Shaping a nanobody against a Marinobacter DUF192 protein

The surface this nanobody covers on the DUF192 domain-containing protein from Marinobacter is made of strands and their adjoining loops, where hydrophobic side chains lie beside polar and charged ones. All structures and binding effects described here are computed predictions, not laboratory measurements.

Target sequence: MSSPVHHPRIIVASLLLTLAGCVHSNELSFESETACLMNDVQSIAIDIEVARSSEQRQQGLMGRTTLGKTDGMLFVYKDKRPPSHTFWMRNTLIPLDIAFIDSSGTIRAINTMEPCSNDVLRCPTYPAGASFTLALEMNKGYFAQNGFAVGHRFALNDICQ

Starting nanobody: QVQLVESGGGLVQPGGSLRLSCAASGFTFRKYALGWFRQDPGKEREFVAALQWLLGFEAYADSVKGRFTISRDNAKNTLYLQMNNPKPEDTAVYYCARNRTWLLSEAAEKYAYWGQGTQVTVSS

Predicted complex (target, then binder):
């Protein structure tokens, strides 16, 4: 009953399931939905795919060569994750920013992550730096370019205005 | 406009089963947290169960865990409460409710839209 060590690496790098076959057996589908990002002056609609199972979160945006300007992926955790929880970019081929969002929908940290191909021996990991239950990946630069920062909000409301 | 209509209430024997339904309209069903509450005469509404489907969150009151199951049908925009092994203390008017926001909550004051209720009576 000891504390799990290496949770982020075990969760992220489920090595027993990755690409063991040559048949792309790890293809997944994700529910898609619209969502809102809000600051003091505006609300902007974004289009998200939702990764809520362990397998979906592990897949993430791996293998994608493009991500639409307002497209993103929302990673959902049922238990609050600590600031030390890490993300990595193995086989993630586009640069991303990631917002870590608490259970009230407030952004608590935003980090930049660089691509890392399968060719490298090790991919860096990126700690969250804040507690969170949701993580939102967008193209690198998206949050700053659109005026979103720590303290601003994410929501699933029907109307983004 | 948001509408929630409960059905499926009635008389059930202890140890039996009953399934409540809540037909929903006027909002994007899969984005909002929806819940079941119940109320005895002269008492405040009590949380029973809630579901936020898009994010995969569920919650149950301790008194119903293992006996009741919340679920939904997206094609029919219908929320369900499956009541297995009901007990006399489960006798109440059951209400379907939607949170004002997308957030899941056990607190009745967070819910802005309510159905008219359906009576469940567990015979003694």
């Amino acid at each position: 009953m000891s504390s799990p060590v290496h949770h982020p690496r075990i969760i992220v790098a489920s090595l027993l399931l990755t690409l063991a076959g040559c048949v792309h057996s790890n293809e997944l589908s994700f529910e898609s939905e619209t969502a809102c990002l809000m600051n003091d002056v505006q609300s902007i609609a974004i289009d998200i795919e939702v990764a809520r199972s362990s397998e979906q979160r592990q897949q993430g945006l791996m293998g994608r060569t493009t991500l639409g300007k307002t497209d993103g992926m929302l990673f959902v955790y049922k238990d609050k994750r600590p600031p030390s929880h890490t993300f990595w970019m193995r086989n993630t081929l586009i640069p991303l920013d990631i917002a870590f969002i608490d259970s009230s929908g407030t952004i608590r940290a935003i980090n930049t992550m660089e691509p890392c191909s399968n060719d490298v021996l090790r991919c860096p990991t990126y700690p969250a730096g804040a507690s969170f239950t949701l993580a939102l990946e967008m193209n690198k630069g998206y949050f700053a370019q659109n005026g979103f920062a720590v303290g601003h909000r994410f929501a699933l409301n029907d109307i983004c205005q | 406009q948001v509408q929630l209509v409960e059905s499926g209430g009635g008389l059930v024997q202890p140890g039996g089963s009953l399934r409540l339904s809540c037909a929903a309209s006027g909002f994007t069903f899969r984005k909002y947290a929806l819940g079941w509450f119940r109320q005895d005469p002269g008492k405040e509404r009590e949380f029973v169960a809630a579901l936020q489907w898009l994010l995969g969150f569920e919650a149950y009151a301790d008194s119903v865990k293992g006996r009741f199951t919340i679920s939904r049908d997206n094609a029919k925009n219908t929320l369900y409460l499956q009541m297995n092994n009901p007990k006399p203390e489960d006798t109440a008017v059951y209400y379907c409710a939607r949170n004002r926001t997308w957030l899941l909550s056990e607190a009745a004051e967070k819910y802005a839209y309510w159905g008219q209720g359906t009576q469940v009576t567990v015979s003694s």

Numbering runs sequentially along each chain, without an antibody scheme. Every swap is made in the binder, whose binding loops are CDR1, CDR2 and CDR3. Each trial starts from, and is compared with, the best design so far, called the template.

1. Does swapping Lys31 to Arg and Trp102 to Phe weaken or strengthen the binder's grip? Prediction: It weakens it greatly, and the template stays. In CDR1, Lys31 forms salt bridges with target Glu33 and Asp158, while Trp102 in CDR3 covers a hydrophobic patch including target Leu134, Phe154 and Leu156. The variant cannot be placed reliably on the target, so contacts cannot show which swap is responsible.

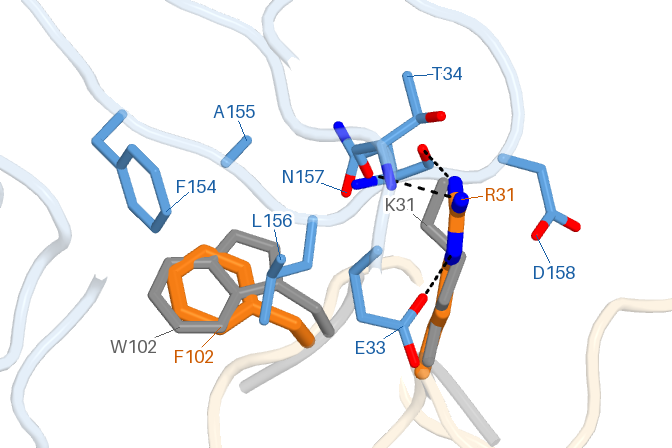
Lys31 to Arg and Trp102 to Phe near target Glu33, Phe154, Leu156 and Asp158, with old side chains gray, new ones orange and target residues blue. The close-ups each come from a single predicted structure, whose polar contacts are dashed; only those that persist from model to model count as bonds in the text.

2. How would binding shift with Thr28 to Arg, Lys31 to Ile and Leu34 to Ile, all in CDR1? Prediction: It would probably strengthen, and this becomes the template. Thr28 reaches only target Asp158, whereas Arg28 adds a salt bridge to target Glu33 and hydrogen bonds to the target backbone at Thr34, Asn157 and Asp158. Ile31 gives up lysine's polar bonds and rests against target Glu33, Leu156 and Asn157. Binder position 34 makes no lasting contact either way. Arginine seems to inherit lysine's role, though no swap is tested alone.

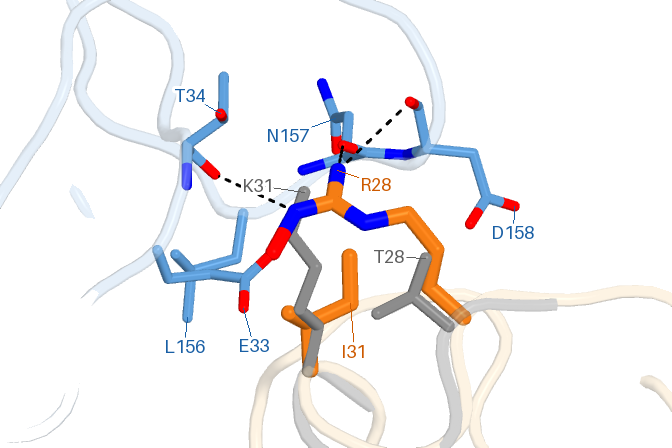
Thr28 to Arg and Lys31 to Ile beside target Glu33, Thr34, Leu156, Asn157 and Asp158.

3. Good or bad for binding: Trp53 to Val in CDR2? Prediction: Good, and the swap is kept. Trp53 leans on target Glu31 and bonds through its backbone to target Arg52, which valine merely grazes. Binder Ile31, Leu54 and Leu55 gain contact with target Asp158, Glu31 and Leu134 respectively, although Arg28 loses some hold on target Asp158. Removing bulk may let the neighbors settle closer.

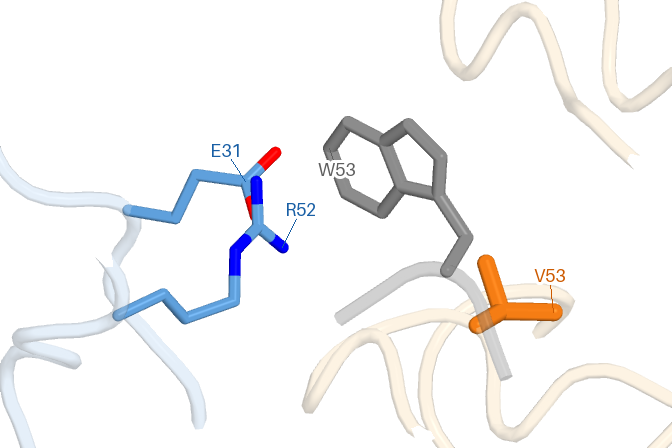
Trp53 to Val beside target Glu31 and Arg52.

4. Are Tyr32 to Asn, Gly56 to Trp and Trp102 to Ile tolerated without loss of affinity? Prediction: No, much affinity is lost, and all are dropped. In the template, Tyr32 in CDR1 hydrogen bonds to target Asp158, Gly56 in CDR2 brushes target Arg52, and Trp102 covers the hydrophobic patch. No dependable arrangement emerges for the variant, so lost aromatic contacts and crowding at position 56 are only possible causes.

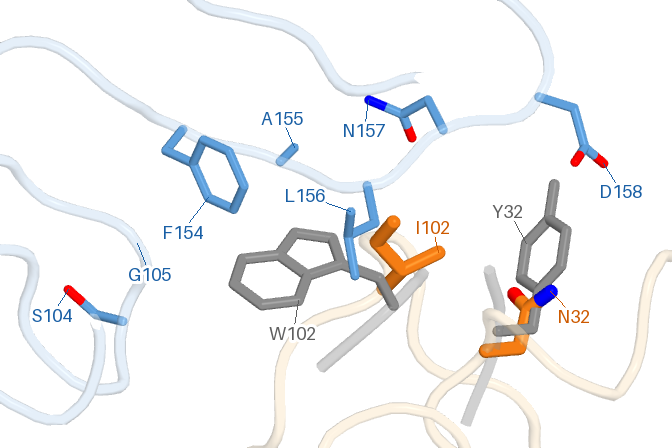
Trp102 to Ile and Tyr32 to Asn near target Gly105, Phe154, Leu156 and Asp158.

5. Do Arg30 to Ser and Trp102 to Tyr loosen or tighten the grip? Prediction: They loosen it, so the template stands. In CDR1, serine replaces a salt bridge to target Glu33 with a hydrogen bond and loses the bond to the target's Ser32 backbone. Tyr102 bonds to the target's Phe154 backbone and still meets Ala155 and Leu156, but no longer Gly105 or Leu134. Either swap could account for the decline.

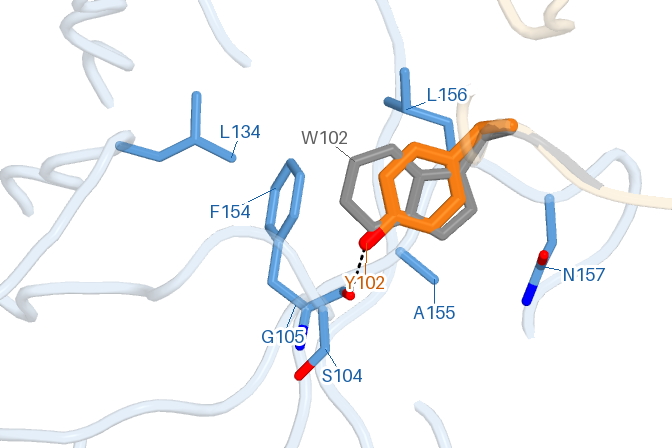
Trp102 to Tyr among target Gly105, Leu134, Phe154, Ala155 and Leu156.

6. How would binding move if the binder took on Arg30 to Ala? Prediction: It would probably not shift, and the template keeps arginine. Alanine gives up the bonds to target Ser32 and Glu33, scarcely reaching the latter. Those bonds therefore look dispensable, perhaps because water competes well for the charges. This casts suspicion on Tyr102 in trial 5, without proving it responsible.

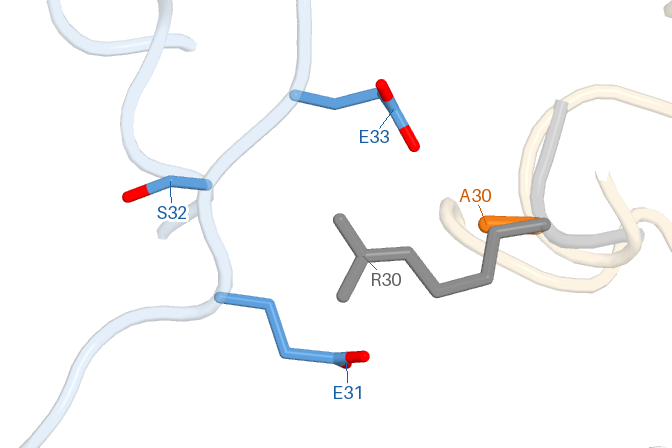
Arg30 to Ala beside target Glu31, Ser32 and Glu33.

7. Is Leu55 to Met, in CDR2, good or bad for binding? Prediction: Bad, so leucine stays. Leu55 nestles against target Val76, Leu134 and Leu156. Methionine keeps these partners and adds target Leu74 and Phe154, so the contacts do not explain the loss. Its more flexible chain may cost more to hold still.

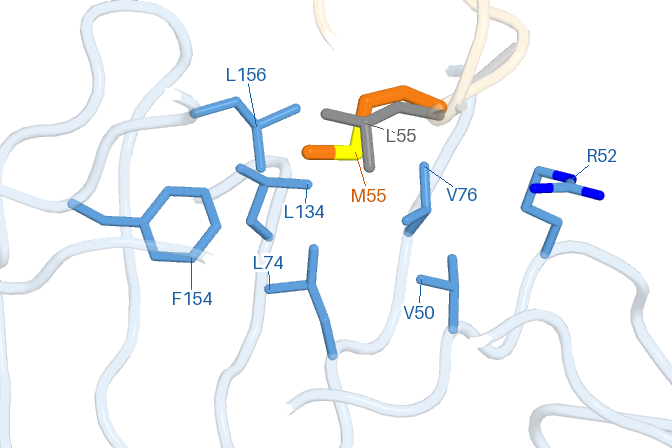
Leu55 to Met among target Leu74, Val76, Leu134, Phe154 and Leu156.

8. Can the binder accept Phe57 to Trp and Ala108 to Leu without losing affinity? Prediction: Yes, affinity even improves, and both join the template. In CDR2, Trp57 retains target Val76 and Leu134, trades target Lys78 for Thr133, and hydrogen bonds to the target's Tyr77 backbone. Binder Trp102 also gains target Ser104. Tryptophan's ring NH, which phenylalanine lacks, offers a plausible explanation. Position 108 in CDR3 has no persistent target contact before or after, but could act indirectly.

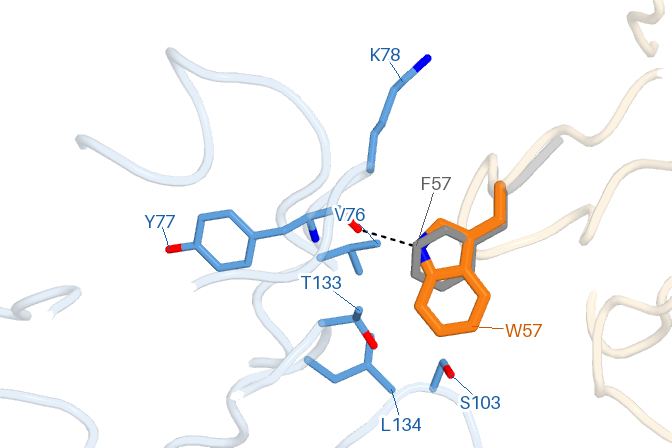
Phe57 to Trp near target Val76, Tyr77, Lys78, Thr133 and Leu134.

9. Is the grip stronger or weaker with Tyr32 to Ile and Leu55 to Ile? Prediction: Weaker, and neither is kept. Ile32 loses tyrosine's hydrogen bond and packing with target Asp158. Ile55 keeps leucine's hydrophobic partners and adds a backbone bond to target Arg52, while Trp102 slips off target Ser104. The missing tyrosine may matter, but so may isoleucine's different shape at 55.

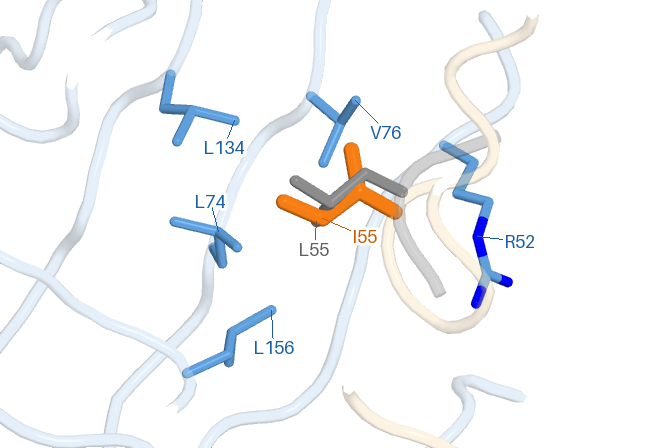
Leu55 to Ile beside target Arg52, Val76, Leu134 and Leu156.

10. How would binding respond to Leu54 to Thr in CDR2? Prediction: It would likely weaken, leaving the template unchanged. Leu54 lies against target Glu31, Glu33, Val50 and Leu156. Threonine keeps only the last of these, plus the backbone bond to target Arg52, and binder Arg28 loses its bonds to the target backbone. A smaller, polar side chain apparently underfills this spot, with effects reaching CDR1.

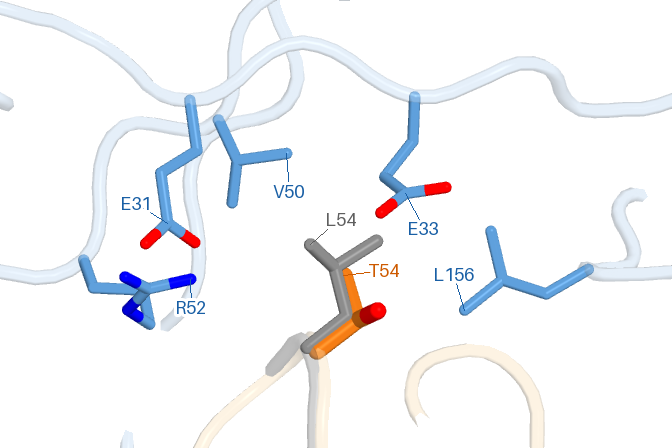
Leu54 to Thr among target Glu31, Glu33, Val50, Arg52 and Leu156.

11. Good or bad for binding: Gln52 to Leu in CDR2? Prediction: Bad, so glutamine remains. Gln52 only skims target Leu156, and leucine makes no lasting contact. Binder Arg28 gains a salt bridge to target Asp158 but again loses its bonds to the target backbone. Glutamine may thus support the interface indirectly.

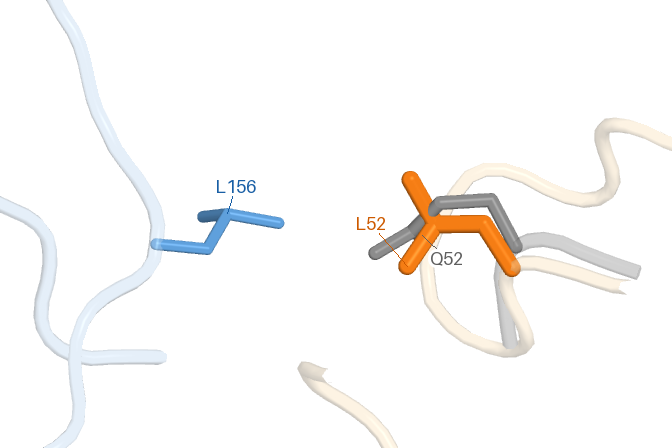
Gln52 to Leu near target Leu156.

12. Is affinity preserved with Arg28 to Thr, Trp57 to Leu and Trp102 to Phe? Prediction: No, affinity falls, and the template holds. Thr28 bonds only to target Asp158, Leu57 loses target Tyr77, Thr133 and Leu134 while picking up Lys78, and Phe102 no longer reaches target Ser104 or Gly105. Each loop gives something up, so no single swap can be blamed.

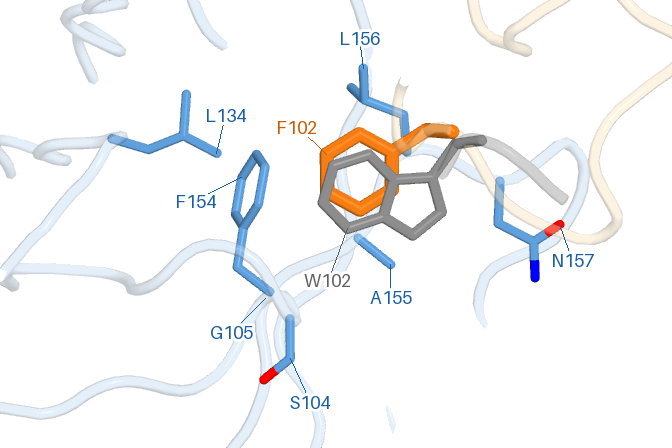
Trp102 to Phe near target Ser104, Gly105, Leu134, Phe154 and Leu156.

13. Do Arg28 to Glu and Leu103 to His strengthen or weaken the grip? Prediction: They weaken it and are set aside. Glu28 loses arginine's salt bridge and hydrogen bonds, and puts a negative charge near target Glu33. In CDR3, His103 keeps leucine's contact with target Ser104 and adds a bond to its backbone. Charge reversal is the likelier cause, though it is not isolated.

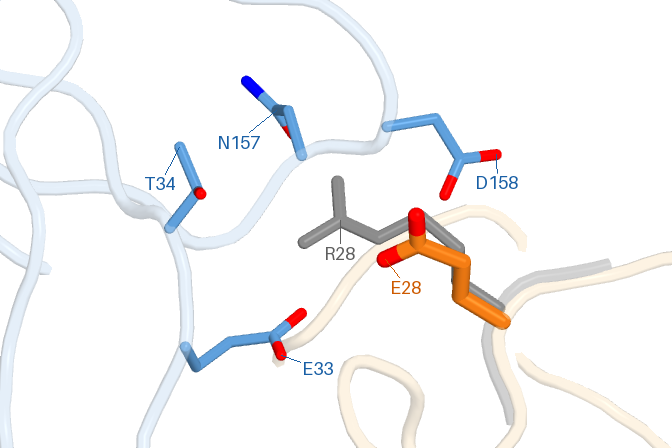
Arg28 to Glu beside target Glu33, Thr34, Asn157 and Asp158.

14. What would Trp57 to Phe and Leu103 to Gln do to binding? Prediction: It would likely weaken, so neither carries forward. Phe57 loses target Thr133 and the bond to the target's Tyr77 backbone. Gln103 exchanges packing against target Ser104 for a bond to its backbone, and binder Trp102 loses that serine. This fits a preference for tryptophan at 57, though glutamine may contribute.

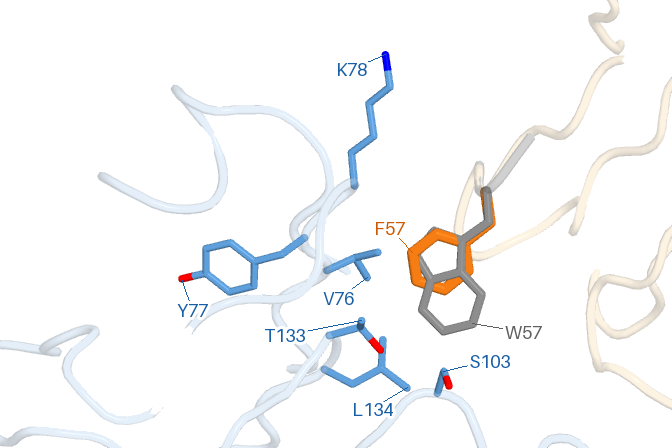
Trp57 to Phe near target Val76, Tyr77, Thr133 and Leu134.

15. Good or bad for binding: Leu55 to Ile with Leu103 to Phe? Prediction: Bad, and the template stays. Both positions keep their target partners, but Trp102 loses target Ser104 and Leu134, and Arg30 loses a salt bridge to target Glu31. Either new shape may nudge other binder residues out of place.

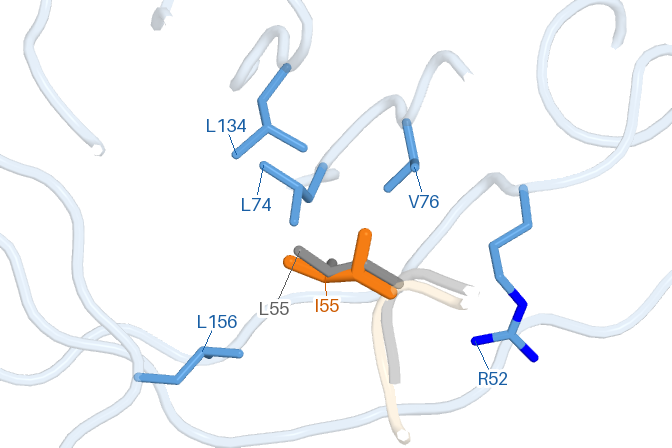
Leu55 to Ile among target Leu74, Val76, Leu134 and Leu156.

The best design is the template from trial 8, predicted to bind far better than the start, with a confidently modelled interface. It carries Thr28 to Arg, Lys31 to Ile, Leu34 to Ile, Trp53 to Val, Phe57 to Trp and Ala108 to Leu.

Final nanobody: QVQLVESGGGLVQPGGSLRLSCAASGFRFRIYAIGWFRQDPGKEREFVAALQVLLGWEAYADSVKGRFTISRDNAKNTLYLQMNNPKPEDTAVYYCARNRTWLLSEALEKYAYWGQGTQVTVSS

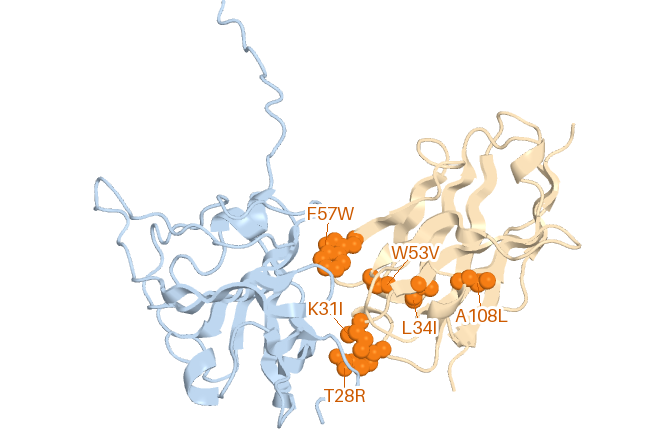
The whole final complex, with the target pale blue, the binder pale orange and side chains that differ from the start as orange spheres.

The predictions favor a binder that covers the target's hydrophobic strands and meets their acidic edge with positive charge. On the binder, that means leucines at 54 and 55, flanked by tryptophans at 57, for packing and a hydrogen bond, and at 102, for broad coverage. At the edge, they favor Arg28 facing target Glu33, together with Ile31 and Tyr32. They also prefer valine to tryptophan at 53 and glutamine to leucine at 52, while position 30 tolerates alanine. The preferences at 28, 31, 32, 57 and 102, and for leucine at 103, come from combined swaps and are less certain. The predictions argue against a negative charge at 28, a small polar residue at 54, a reshaped side chain at 55 and smaller replacements for either interface tryptophan.